A tryptophan, set in a helix that also carried a phenylalanine, a histidine and a pair of serines, lay in the midst of the site studied here. The target was a flavoprotein domain-containing protein from Actinomycetes, and the starting design was a helical minibinder of 75 residues.

Target sequence: MTESDPSTYSIEGLADRRIVVMATGALGASFLHSWLGWLSSTSPSTDVRVVLTPSALQFVGLGTIRGFGYEPLIDNWSDNEQRPVHVELGQWADGYLVHPATMHFVSRLSAGLCDSPAMLAIQGSLAPVVVAASAPPGFTRTPVWQQHCTALALRTNVQLLPPMKGFSVSDPALEGLPPVLFPAAAQALSGALVSGVTTKAESA

Starting design: SELERLMSEFRESFERALEFAEERGVSESMIEEIELEVKVFKDFLLDHLDLDEEERERVEEVFDRMERRLEEARR

Folding the sequences together gives this model.
Amino acid sequence: MTESDPSTYSIEGLADRRIVVMATGALGASFLHSWLGWLSSTSPSTDVRVVLTPSALQFVGLGTIRGFGYEPLIDNWSDNEQRPVHVELGQWADGYLVHPATMHFVSRLSAGLCDSPAMLAIQGSLAPVVVAASAPPGFTRTPVWQQHCTALALRTNVQLLPPMKGFSVSDPALEGLPPVLFPAAAQALSGALVSGVTTKAESA
Amino acid sequence: SELERLMSEFRESFERALEFAEERGVSESMIEEIELEVKVFKDFLLDHLDLDEEERERVEEVFDRMERRLEEARR
């Protein structure tokens, strides 16, 4: 069974759940709408809201996303004057899936920043958050990466999924660090929703 | 069909990603990331949807074309 086989991923924990799917500005965001198609096909009862950072707009076609029936929230305060969007997301979401997550997003999350509606919603949430990191070559060998991992490990509702090593690369110095596969990140969220619901109910 | 919808959606993703890469000057890491997406989504279609032989051949043909375009972009 290979790492590239999405049929090996179980997302049963997403059924009947309300999931925020968020993309940030990395090349992998170009594939958001195809993975939303996969999600709707594989788990049709999952209720999805799409959030895009302004930088994700370099990669994501808004017309295409809207054509598939989503009205994405653009994650900045100036585009969300119909306040309070951050409260609405926080009350609505059972879980958050951030794919891809840039190092900019990861650093904001790890530092506790609340500088956008989605960031404020996520930082104030006890719901599971899965973060599929994407990074430039070599970044995961740096102390900055280690600091982020350490900080986020204290957040019991947050799973930071490290970026993958690239496929076949003849020059490792040029190897990009793509996020884990979207189905793998979805499976991680599915598992957290099953475990988190049981744990959260007992601790309340 | 569901297969045709999913392949059409993925082709749009592929074209957008490749267009971005070409506008910025194609790099090996961009091509490898797109190639990963192509391989993963192909495997999803072949294994998740219980395709018959004709449908499997169609998926193979469509995705082989994308891989050839990526090889051309590597030059």

All structures and outcomes were computed, so every change in binding described here is a prediction rather than a measurement.

The binder's first helix ran along target Ser30, Phe31, His33 and Ser34, while its second crossed Leu27, the central Trp35, Trp38 and Pro6. Each round altered the best design so far, called the reference, and was compared with it.

The first round combined I34K and F44E and was predicted to weaken binding greatly. Binder Ile34 had rested against target Leu27, and binder Phe44 against Pro6 and Trp38. The variant could not be placed reliably on the target. Putting charges against these nonpolar surfaces was probably costly, although the two changes could not be separated.

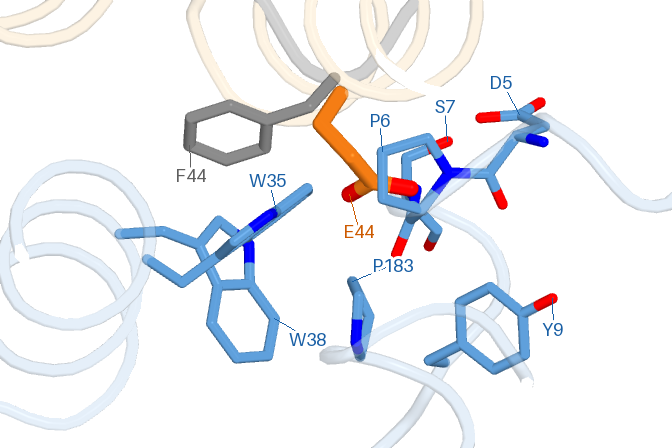
F44E near target Pro6, Trp35 and Trp38, with the variant laid onto the earlier design's pose, the old side chain in gray, the new one in orange and target residues in blue. In every panel, a dashed line is a polar contact in that particular model; the text goes by what most predictions agree on, which may be fewer bonds.

S13Y with V40L underperformed severely in silico. Binder Ser13 had touched target Phe31 and made hydrogen bonds to His33, Ser34 and the backbone of Ser30, while binder Val40 had sat among Ser4, Pro6, Trp35 and Leu181. Again no dependable pose emerged. Both replacements were larger, which suggested crowding at one or both positions.

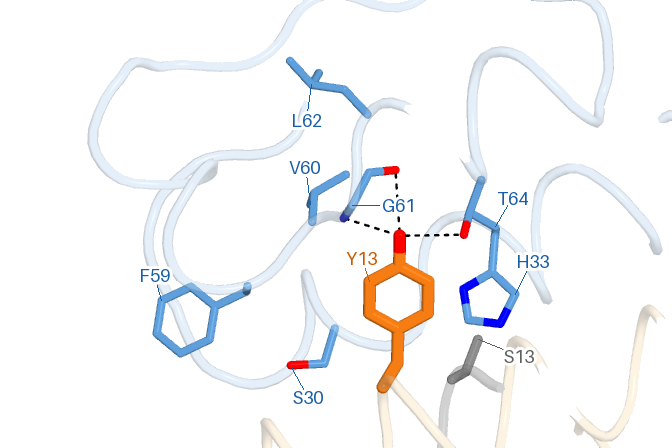
S13Y, shown with target Ser30, His33, Phe59 and Thr64.

S13D alone was expected to enhance affinity substantially, and it became the reference. In place of the serine's hydrogen bonds, binder Asp13 bonded to both the side chain and the backbone of target Ser34, and it lay against Ser30 and Phe31. Binder Ile34 also gained contact with Phe31. A short carboxylate can accept hydrogen bonds from hydroxyl and amide groups alike, which may explain its fit on this polar stretch.

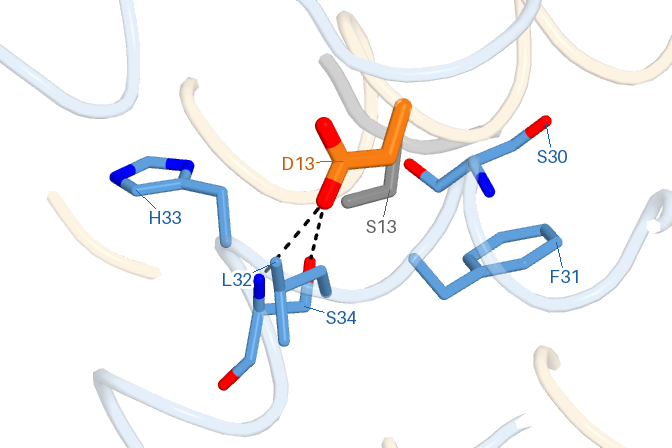
S13D beside target Ser30, Phe31, His33 and Ser34.

The fourth round, R16Q, E32D and L36A, left predicted binding about the same, and the reference was kept. On the binder, Arg16 had bonded to the backbone of target Phe59, Glu32 to the backbone of Phe167 and Ser168, and Leu36 had touched Met164, Phe167 and Leu181. The shorter replacements gave up nearly all of this. Those contacts appeared dispensable, though a new hydrogen bond from binder Asp13 to target His33 may have offset their loss.

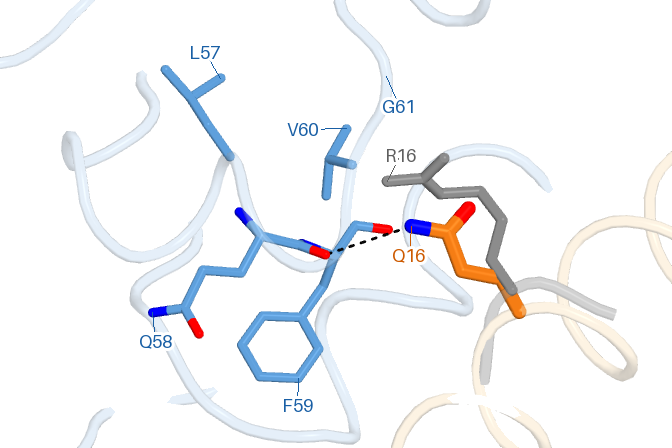
R16Q near target Gln58, Phe59 and Gly61.

A steep fall in expected affinity followed R5E with D13H. Binder Arg5 had only grazed target Phe68, whereas Asp13 had been hydrogen-bonded to Ser34, and the variant had no credible placement. Position 13 was the likelier cause, since both designs with a ring there had fared badly, but neither ring was tested alone.

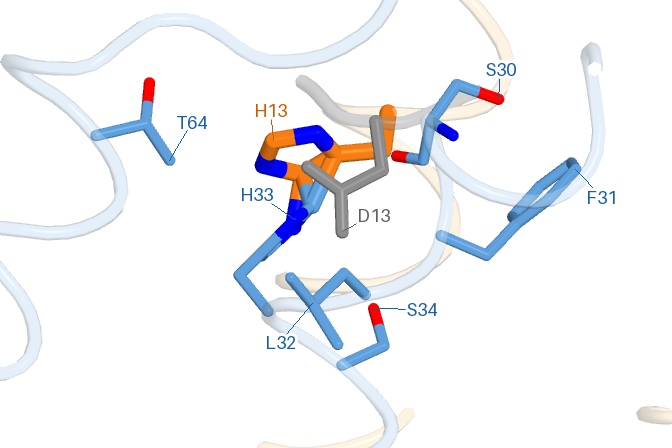
D13H among target Ser30, Phe31, His33 and Ser34.

R5L, F10L and F44M together were predicted to weaken binding sharply. Binder Leu5 gained contact with target Phe68, and Met44 still reached Pro6 and Trp38. Leu10 kept the phenylalanine's contact with target Phe31 but lost that with Ser34, and binder Ile34 parted from Phe31. With so much retained, the result hinted that flat aromatic rings fitted these surfaces better than flexible aliphatic chains.

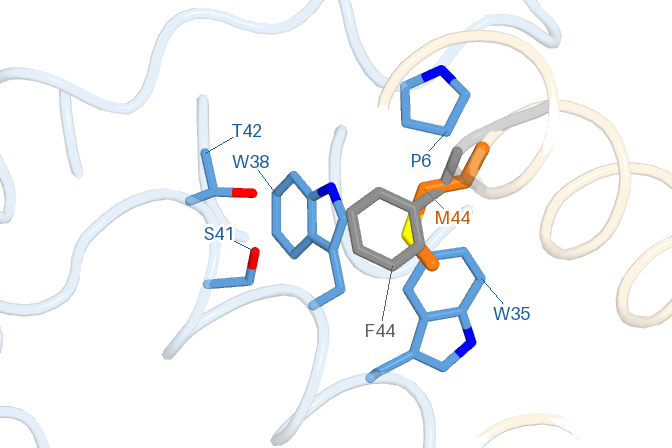
F44M alongside target Pro6, Trp35 and Trp38.

In the seventh round, E37H with D43R outperformed the reference in silico, and both changes were carried forward. Binder Glu37 had touched target Phe31 and hydrogen-bonded to Trp35; His37 did both and also lay against the tryptophan. Binder Asp43 had scarcely reached the target, whereas Arg43 contacted Asp5 and Pro6. An imidazole plausibly suited the aromatic surroundings, and a positive charge the acidic Asp5, but their shares of the gain were unknown.

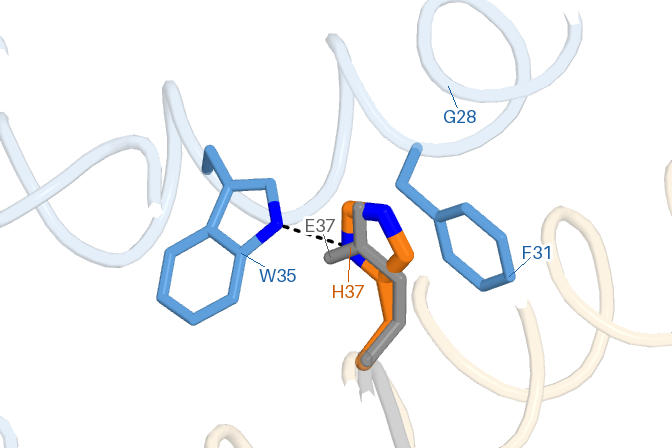
E37H with target Gly28, Phe31 and Trp35.

Pairing F41H with R43K was expected to reduce affinity considerably. Binder Phe41 had covered target Ser34 and Trp35, but His41 touched only the serine, and binder Glu9 lost a hydrogen bond to target His33. Lys43 preserved the arginine's charge and its contacts with Asp5 and Pro6. Suspicion therefore fell mainly on the smaller, more polar ring at position 41.

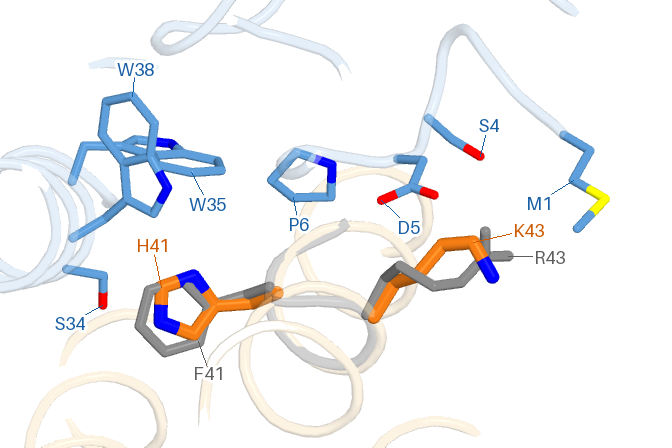
R43K and F41H, shown with target Asp5, Pro6, Ser34 and Trp35.

F10Y and F44L together fell far short of the reference in silico. Binder Tyr10 met target Phe31 and Ser34 as the phenylalanine had, but Leu44 retained only Trp38 and lost Pro6. The hydrogen bond from binder Glu9 to target His33 also disappeared. Thinner coverage at position 44, a poorly accommodated hydroxyl at position 10, or both could have been responsible.

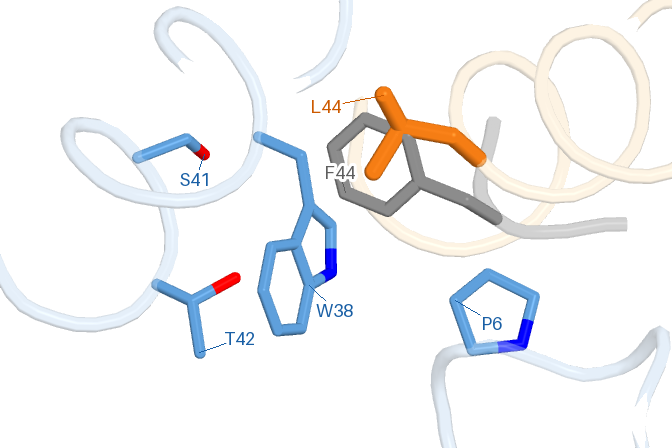
F44L near target Pro6 and Trp38.

S29G made no appreciable difference to predicted binding and was not adopted in this round. Binder Ser29 had lain against target Glu175 and Gly176, whereas glycine merely brushed Leu177. The serine's contact with this loop seemed to contribute little.

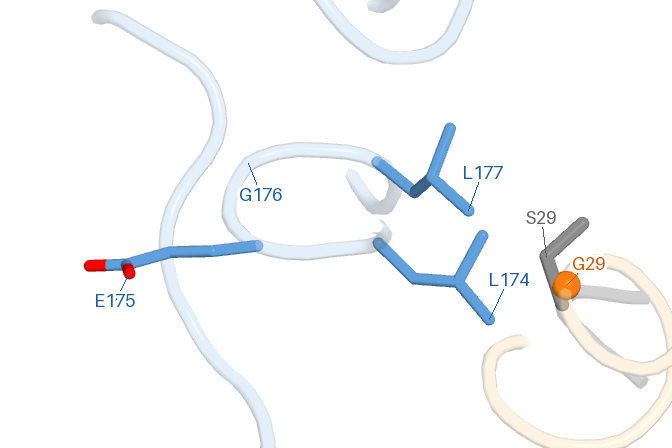
S29G beside target Glu175, Gly176 and Leu177.

The eleventh round, F10T, R16K and F44A, was predicted to weaken binding markedly. Binder Thr10 lost the phenylalanine's contacts with target Phe31 and Ser34, and Ala44 touched Gly37 instead of Pro6 and Trp38. Lys16, like the arginine in this reference, made only glancing contact. The binder shifted, losing the hydrogen bond from its Glu2 to target Ser41, as though the two rings had held it in register.

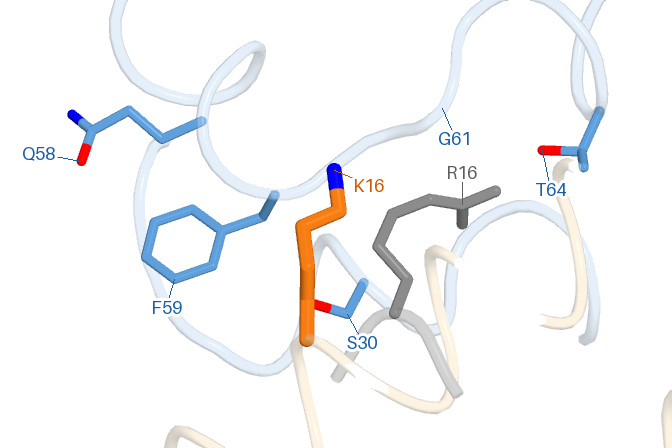
R16K near target Gln58, Phe59 and Gly61.

E9I, S29G and V40A were together predicted to strengthen binding, and this variant became the reference. Binder Ile9 gave up the glutamate's hydrogen bond to target His33 but stayed against His33 and Phe68, rings that could suit a nonpolar neighbour. Ala40 lost the valine's contact with target Ser4 while keeping Pro6, Trp35 and Leu181. Binder His37 now reached Leu181, and Phe20 reached Leu27, perhaps because the helices sat closer to the target. Gly29 hardly touched the target and had earlier been neutral alone, so the gain probably came from position 9, position 40 or both.

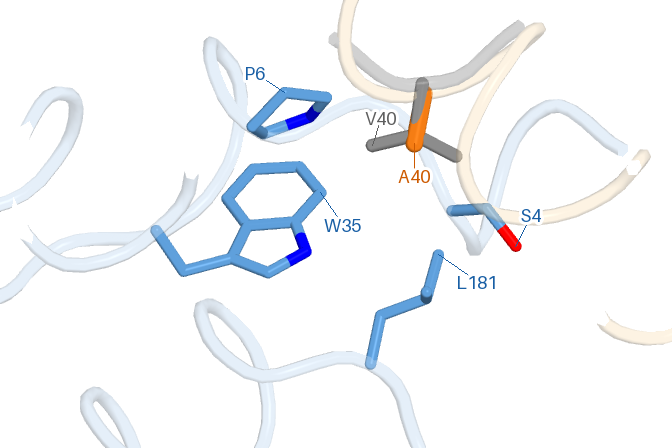
V40A among target Ser4, Pro6, Trp35 and Leu181.

With E32R, expected affinity was essentially unchanged, and the reference stood. Binder Glu32 had leaned on target Phe167, while the arginine only skimmed Glu175. Reversing the charge had little effect, as might be anticipated at an exposed edge.

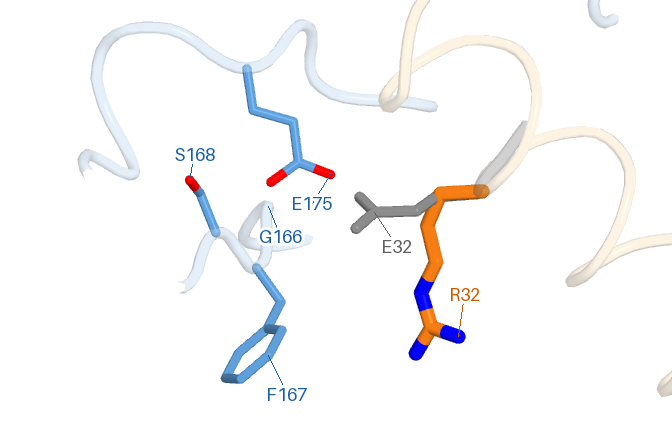
E32R with target Phe167, Ser168 and Glu175.

E32S likewise performed on a par with the reference in silico and was not retained. The binder's serine kept only a faint contact with target Phe167, further evidence that neither length nor charge mattered much at this position.

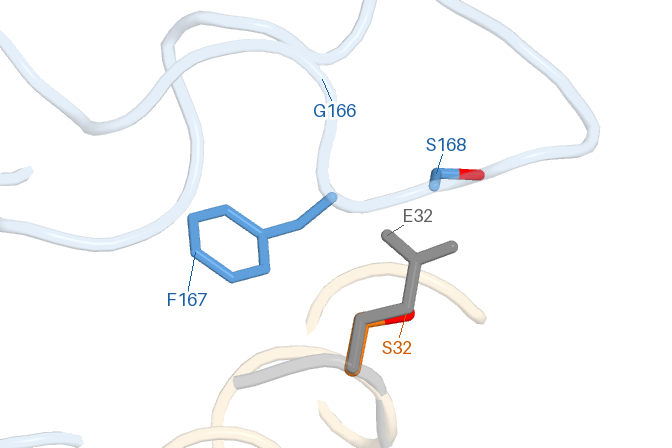
E32S near target Gly166, Phe167 and Ser168.

Combining F10W, E33D and F41Y was expected to reduce affinity by a wide margin. Binder Trp10 remained against target Phe31 and Tyr41 against Trp35, and each formed a hydrogen bond with Ser34. Binder Asp33, however, kept only target Leu27, losing the glutamate's contact with Pro178 and its bond to the Gly28 backbone. Binder Arg43 also left target Asp5 and Pro6. The enlarged rings may have disturbed the fit, or the shorter acid may have lacked the necessary reach.

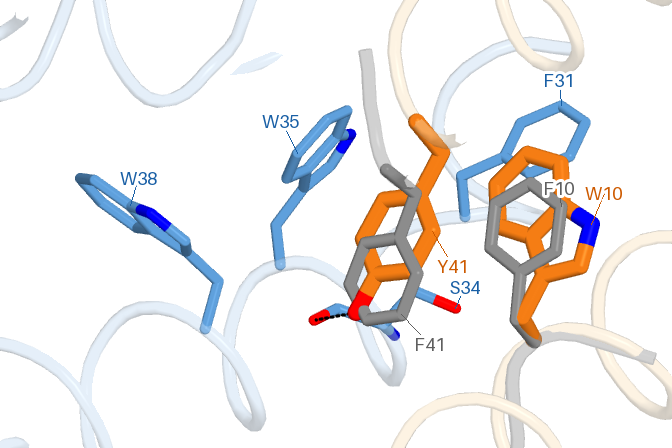
F41Y and F10W, shown with target Phe31, Ser34, Trp35 and Trp38.

The best design overall was that of the twelfth round, carrying E9I, S13D, S29G, E37H, V40A and D43R. It far outperformed the starting design in silico, and its interface was modelled with confidence.

Final design: SELERLMSIFREDFERALEFAEERGVSEGMIEEIELHVKAFKRFLLDHLDLDEEERERVEEVFDRMERRLEEARR

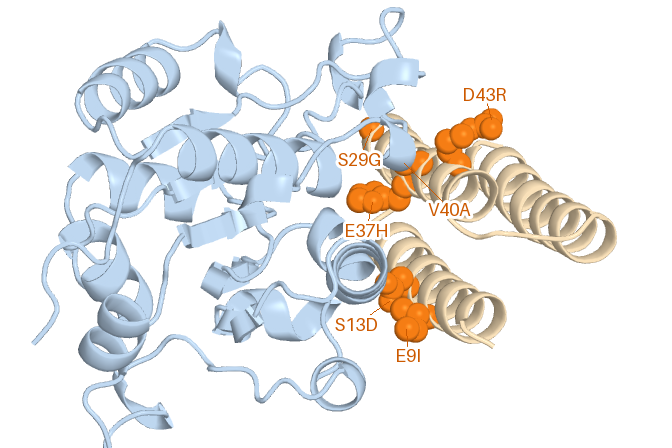
The whole final complex, with the target in pale blue, the binder in pale orange and side chains that differ from the start as orange spheres.

For this target, the predictions favored a compact hydrogen-bond acceptor at binder position 13, facing target Ser34; aspartate there was the only gain traced to a single change. They also favored phenylalanine at binder positions 10, 41 and 44, against target Phe31, Trp35 and the pair Pro6 and Trp38, respectively. Every variant that replaced one of these rings did much worse, though always with other changes present. Support from combined changes extended to binder His37 and a small Ala40 beside target Trp35, a positive Arg43 near Asp5, and a nonpolar Ile9 by His33 and Phe68.

Binder positions 29 and 32 were tolerant, and 16 and 36 appeared so. More tentatively, the predictions favored keeping binder Glu33 and a nonpolar Ile34 beside target Leu27. They argued against bulky rings at position 13, charges on the hydrophobic contacts at 34 and 44, and even conservative substitutes for the three phenylalanines.